Scientist: How does a nanobody grip a surface where aromatic and aliphatic side chains lie among charged ones? It has to cover the greasy parts without stranding polar groups away from water. The target here is a SET domain-containing protein-lysine N-methyltransferase from Bacteroidota.

The target sequence is: MVILPFLEIAQSPIHGRGVFATEDIEEGTLIEFSPLIILPSSERGILQSSKLYDYYFEWSESQIAVGLGYLSIYNHASPANCYWERLEDKQAMRVISQSFISMGEELTIDYMTGDKALEKLWFDAKKK

The starting nanobody, numbered sequentially along its chain, is: QVQLVESGGGLVQAGGSLRLSCVVSGSISRFNVMGWYRQAPGKQRELVAAIDTYGDTAYVDSVKGRFTISKDNAKKTVYLQMNSLKPEDTADYFCNLLRLGFGNGHVWGQGTQVTVSS

Here is the predicted structure of the unmutated complex.
């Protein structure tokens, strides 16, 4: 489990705090590879009534998760300069850059990725 | 936990207007999509209109120019203004809240019936 040493958490113009580059980051760079704490989905109501509502992940049919490292701190943007991958066998996630990121830029993820109905609706609505 | 309650449905003549409301009780995530879906008898539930955290909206073609989705963050309420109603708009209308993020989760209301008579 690793986190790129060129990151800092700072105030974000998008929302609250965000993750920022402290050096230039090339496209295709592993930003972090971090574990999650897996919880049964029966505990969802507890998380939803707390500040963790903004930070927990739906993990499987019967499980939710709390990400460690910076996994839950990246803000949403469309387009985004990073993306994430689940590694369910390892109870972990990776964050990977999908474009060049200049020093001082915020690292973002497109939170709509993976919902086919929403992706299609927004694509159709924003384009012809 | 999080609950959605729709109101504003009813019977209306073709060409008329209705305004649907959906009140959210509980927490709303910082990055979300709220929307209206509808289901006519014998048909699948379909997305009608959506609005995101930033206030950006999207509509299916069949309602563009006639329906307007909006929200009031202070009241935790989303609205669907339906103008120039047609008999084809007759359906149960469902409010939906989607928490954006890894693994996306939908919350549904119980629905409100809209009937448009010719």
């Amino acid at each position: 489990m690793v986190i790129l040493p060129f990151l800092e958490i700072a105030q974000s113009p998008i929302h609250g705090r965000g993750v920022f580059a402290t050096e230039d980051i090339e496209e295709g760079t592993l930003i972090e590879f971090s574990p999650l704490i897996i919880l049964p989905s029966s505990e969802r109501g507890i998380l939803q009534s707390s500040k963790l509502y903004d930070y927990y992940f739906e993990w499987s049919e019967s499980q939710i998760a709390v990400g460690l490292g910076y996994l839950s701190i990246y803000n949403h943007a469309s387009p985004a300069n990073c993306y994430w991958e689940r590694l369910e066998d390892k109870q972990a996630m990776r964050v990977i850059s999908q474009s060049f990121i200049s020093m001082g830029e915020e690292l973002t993820i497109d939170y709509m990725t993976g919902d086919k109905a929403l992706e299609k609706l927004w694509f159709d609505a924003k384009k012809k | 936990q999080v609950q959605l309650v729709e109101s504003g449905g009813g019977l209306v003549q073709a060409g008329g207007s209705l305004r649907l409301s959906c009140v959210v009780s509980g927490s709303i995530s910082r990055f979300n999509v709220m929307g209206w879906y509808r289901q006519a008898p014998g048909k699948q539930r379909e997305l009608v209109a959506a609005i995101d955290t930033y206030g950006d909206t999207a509509y299916v073609d069949s309602v563009k120019g006639r329906f307007t989705i909006s929200k009031d963050n202070a009241k935790k309420t989303v609205y669907l203004q339906m103008n120039s109603l047609k008999p084809e708009d007759t359906a149960d209308y469902f409010c939906n809240l989607l928490r954006l993020g890894f693994g996306n989760g939908h919350v549904w209301g119980q629905g409100t019936q809209v009937t448009v008579s010719s």

Colleague: The structures and binding effects are all computed, not measured, and may be mistaken. Each mutant is compared with the working design, meaning the best one so far.

Scientist: What does A58F in the binder's CDR2 do?

Colleague: It is predicted to weaken binding, so alanine stays. A58 rests against target L121 and W122, whereas the mutant cannot be placed reliably. A rigid ring may be too bulky there, though no modelled contacts confirm that.

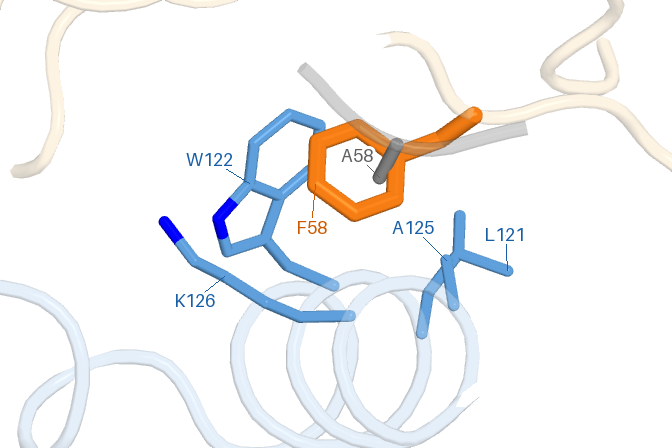
A58F beside target L121, W122, A125 and K126, with the old side chain gray, the new one orange and target residues blue. Dashes in these pictures mark polar contacts in a single prediction; only those that persist from model to model count as bonds in the text.

Scientist: And G103M, in CDR3?

Colleague: That change is predicted to be beneficial and enters the working design. Glycine only grazes target E58 and R86, while methionine lies against W59, S60 and R86. Its flexible, nonpolar chain probably covers surface that glycine leaves bare. Binder Y54 also gains contact with target H76.

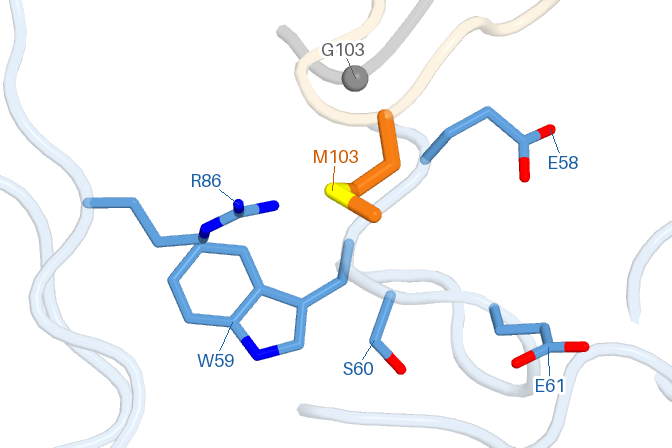
G103M with target E58, W59, S60, E61 and R86.

Scientist: How about S27K in CDR1 with G105W in CDR3?

Colleague: The mutant is superior by the score, and both changes carry forward. K27 keeps serine's contact with target Y53, hydrogen-bonds to the backbone of target S49, and uses its own backbone to bond to target Q48. Where glycine hardly reaches target E58, W105 leans on both R44 and E58. Either change could account for the gain.

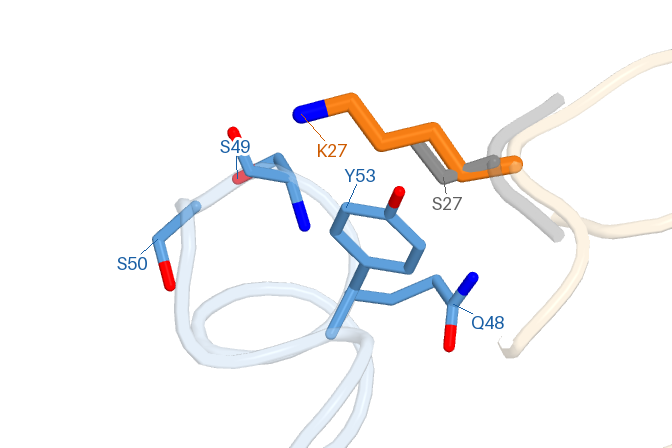
S27K with target Q48, S49, S50 and Y53.

Scientist: What comes of S29K in CDR1 plus F102I in CDR3?

Colleague: Together they are predicted to be neutral, and neither is kept. K29 meets target D54 more fully than serine does and bonds to the backbone of target Y56. I102 retains phenylalanine's target partners W59, W84, R86 and M93, adding F57. Binder R99, however, trades its hydrogen bonds to the target backbone for other polar contacts, so gains and losses may cancel.

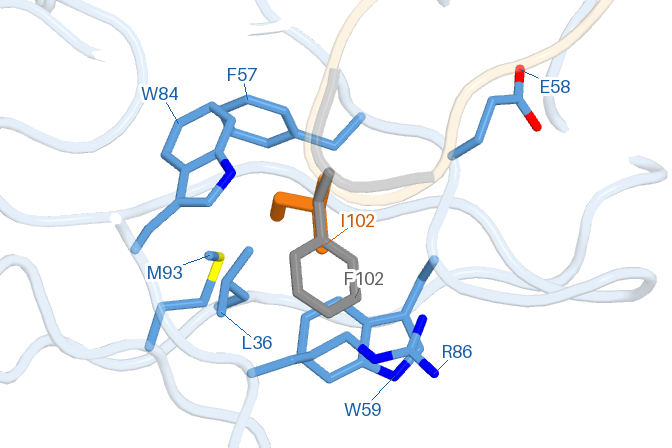
F102I among target F57, W59, W84, R86 and M93.

Scientist: Suppose CDR1 takes S29G and R30S.

Colleague: That is predicted to weaken binding greatly, so the working design stands. Position 29 remains marginal, but R30 has much to lose: it lies against target H15, D54 and Y55 and bonds to the backbones of D54 and S72. Serine bonds to H15 and D54 without reaching Y55 or S72, and binder K27 and R99 lose hydrogen bonds too. Losing arginine's reach is the likelier cause, although glycine could also loosen the loop.

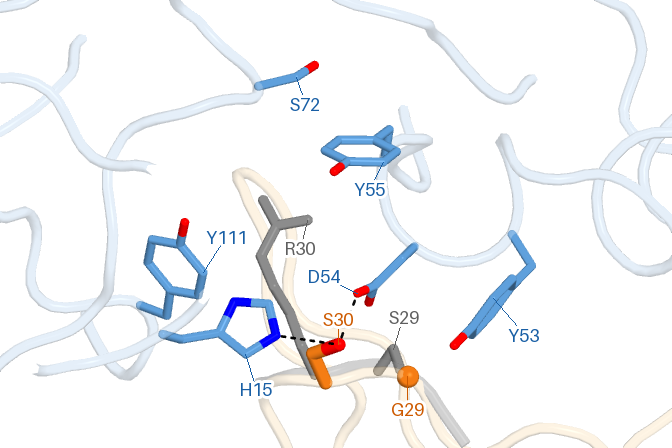
R30S and S29G near target H15, Y53, D54, Y55, S72 and Y111.

Scientist: What about D56V in CDR2 with W105Y in CDR3?

Colleague: The score is about level, and both are set aside. Valine settles against target W122, which aspartate only brushes. Tyrosine preserves tryptophan's contacts with target R44 and E58, suggesting that either aromatic ring can serve there.

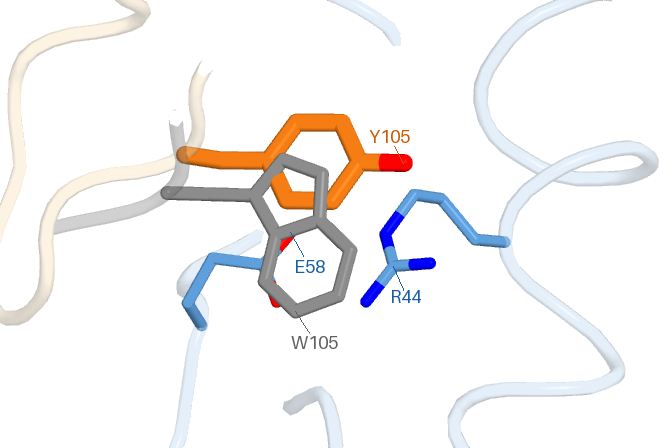
W105Y beside target R44 and E58.

Scientist: And I51V in CDR2 with L100N in CDR3?

Colleague: This pair is predicted to be neutral and is not adopted. Either residue at 51 scarcely meets target W122. Asparagine keeps leucine's contact with target Y111 but loses M112. Binder F31 and V33 pick up M112, which may compensate, although F31 lets go of target H15 and N75.

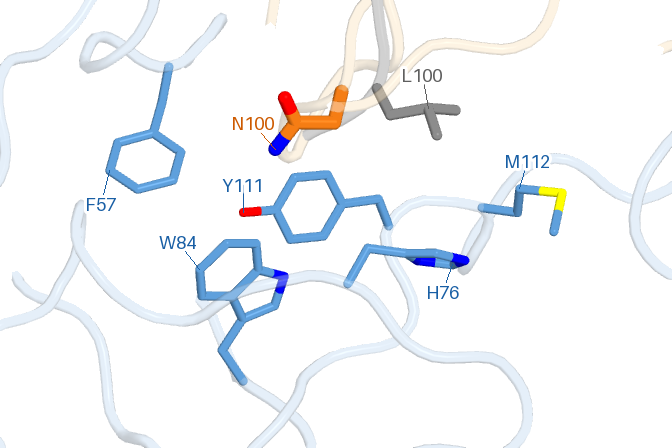
L100N with target F57, H76, W84, Y111 and M112.

Scientist: How do Y59R in CDR2 and F102R in CDR3 fare?

Colleague: They are predicted to be strongly deleterious and are dropped. In the working design, Y59 only skims target L121, while F102 sits among target W59, W84, R86 and M93. The mutant has no dependable modelled arrangement. Putting a positive charge into that largely nonpolar patch, beside R86, is plausibly costly, but Y59R may contribute.

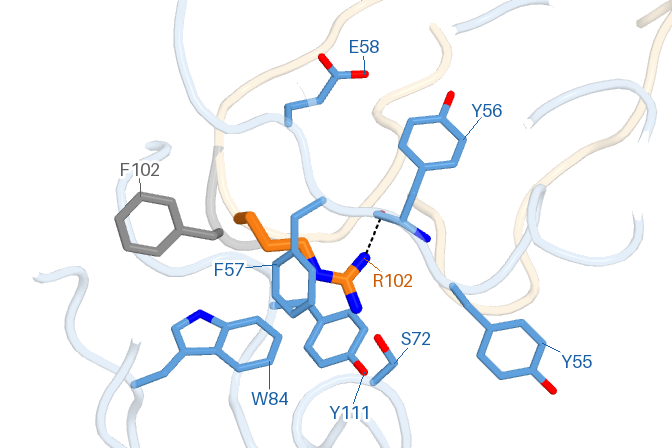
F102R with target Y55, Y56, F57, E58, S72, W84 and Y111.

Scientist: What happens with F102V and N104S, both in CDR3?

Colleague: They are predicted to strengthen binding, and both join the working design. Valine keeps phenylalanine's partners and adds target F57, so this patch seems not to require a ring. Asparagine lightly touches target Y111, M112, G114 and D115, whereas serine sits against D115 and hydrogen-bonds to it. A small hydroxyl suits a carboxylate, though the credit cannot be divided between the changes.

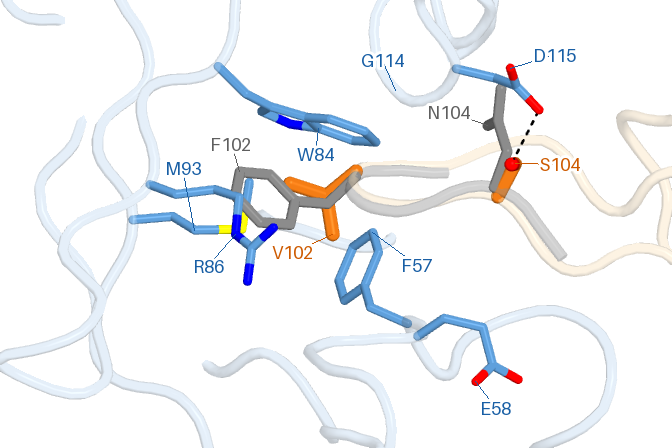
F102V and N104S with target F57, W84, R86, M93, G114 and D115.

Scientist: What of D56Y and A58I in CDR2?

Colleague: Predicted binding is essentially unchanged, so neither stays. Tyrosine makes fuller contact with target W122 than aspartate does, and isoleucine extends alanine's W122 contact to target L121 and A125. Losses in CDR3 may offset this: binder G101 gives up a backbone hydrogen bond with target Y111, and V102 parts from target W59.

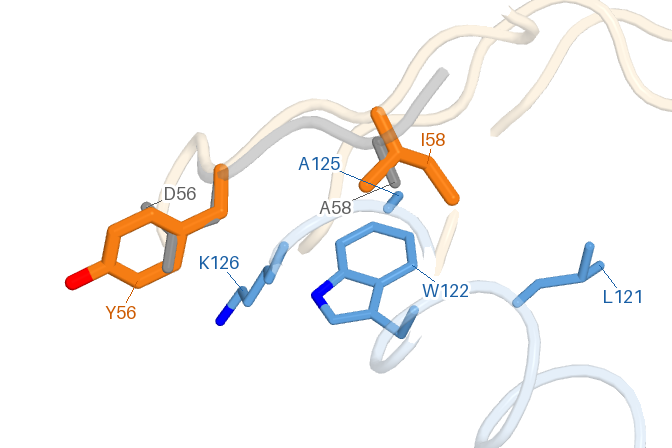
A58I and D56Y beside target L121, W122, A125 and K126.

Scientist: And I51R in CDR2 together with L98K in CDR3?

Colleague: That mutant is inferior by the score and is discarded. R51 remains peripheral, like isoleucine. K98 keeps leucine's contact with target L118 and forms a salt bridge with target D115, but binder H106 loses its hydrogen bond to that aspartate. Binder F31 and G101 also lose contacts. Lysine may merely displace an existing partner while paying to shed water, although its effect is not isolated.

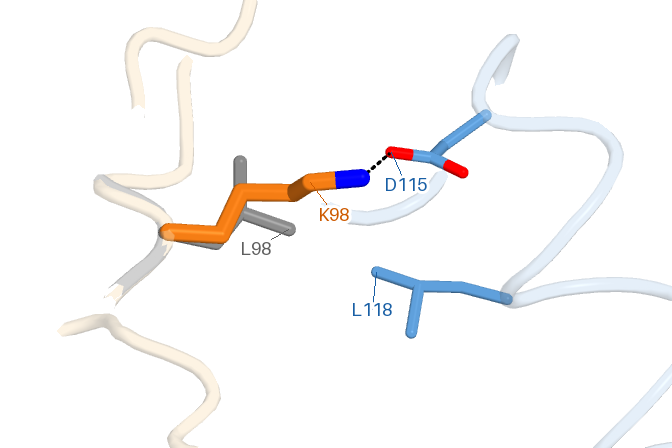
L98K with target D115 and L118.

Scientist: What does L98V do alone?

Colleague: It is predicted to be beneficial and is retained. Valine touches target L118 just as leucine does. Elsewhere, binder V33 gains target M112 and binder W105 gains target Q48, while binder R30, L47 and G101 lose contacts. The shorter side chain may let the loop settle differently, but the contacts give no clear explanation.

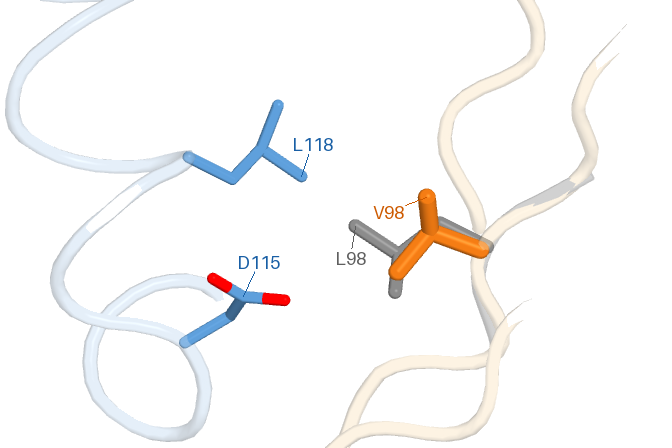
L98V with target D115 and L118.

Scientist: How about T53S in CDR2?

Colleague: The prediction is neutral, so threonine remains. Neither side chain holds a lasting contact with the target, which probably explains why removing a methyl group matters little, despite some shifts elsewhere.

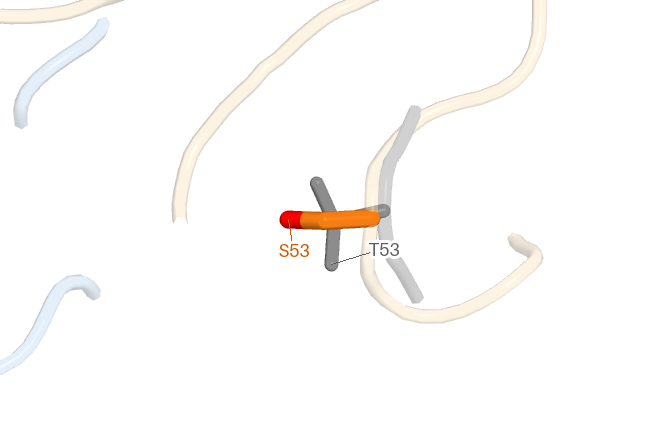
T53S, with no target residue near enough to draw.

Scientist: And S104I in CDR3?

Colleague: It is far inferior by the score, and serine stays. Isoleucine still touches target D115, but both serine's hydrogen bond to D115 and its backbone bond with target G114 disappear. Binder M103 also loses target R86, among other shifts. A branched hydrocarbon cannot satisfy a carboxylate, and it probably disturbs the close backbone approach as well.

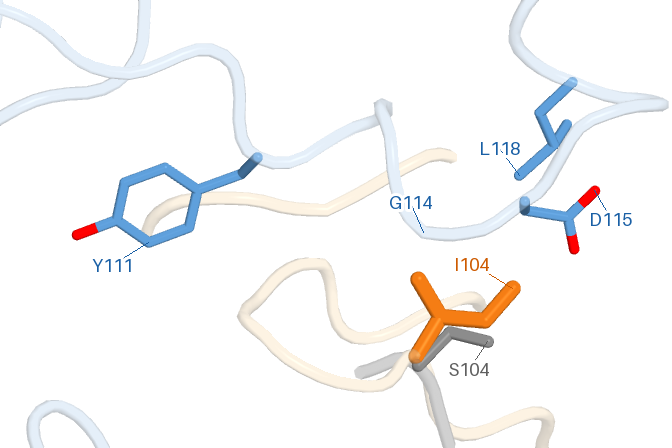
S104I near target Y111, G114, D115 and L118.

Scientist: What does A50F in CDR2 give?

Colleague: It is predicted to leave binding about the same and is not taken up. The ring extends alanine's contact with target W122 to L118 and L121. Other contacts come and go, with binder R30 losing its salt bridge to target D54, so the added coverage may be paid for elsewhere.

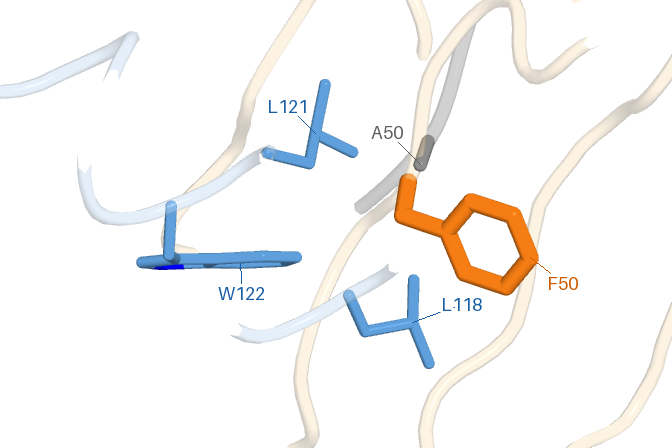
A50F beside target L118, L121 and W122.

Scientist: Which design comes out best overall?

Colleague: The one carrying S27K, L98V, F102V, G103M, N104S and G105W. It is far superior to the start by the score, and its interface is predicted with confidence.

Its sequence is: QVQLVESGGGLVQAGGSLRLSCVVSGKISRFNVMGWYRQAPGKQRELVAAIDTYGDTAYVDSVKGRFTISKDNAKKTVYLQMNSLKPEDTADYFCNLVRLGVMSWHVWGQGTQVTVSS

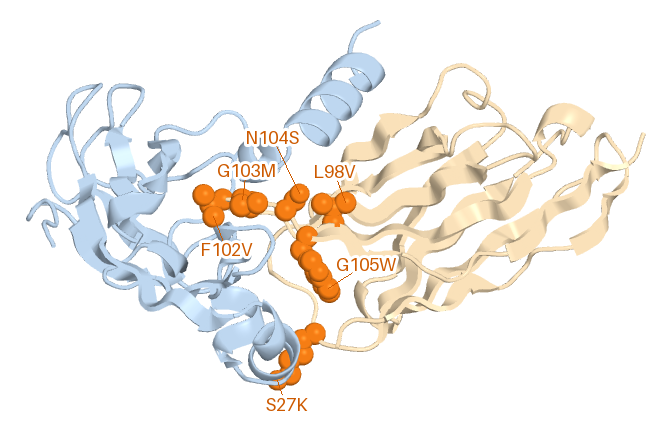
The whole final complex, with the target pale blue, the binder pale orange and side chains that differ from the start as orange spheres.

Scientist: So what does this target want from a binder?

Colleague: The predictions favor a CDR3 that combines nonpolar coverage with well-placed hydrogen bonds. Single changes support methionine at 103 against target W59, S60 and R86, valine at 98 against target L118, and serine at 104 bonding to target G114 and D115. Paired changes suggest a compact hydrophobic residue at 102, among target F57, W84 and M93, and an aromatic at 105 over target R44 and E58.

In CDR1, they favor keeping arginine at 30 to reach target D54 and S72, and possibly lysine at 27 beside target S49 and Y53. Binder R99 supplies further bonds to the target backbone, while CDR2 covers target W122, where larger side chains bring no predicted gain.

The things to avoid are phenylalanine at 58, a bulky hydrocarbon at 104 and, less certainly, positive charge at 98 or 102 or a short side chain at 30. Added contact is worth weighing against the polar bonds it may displace.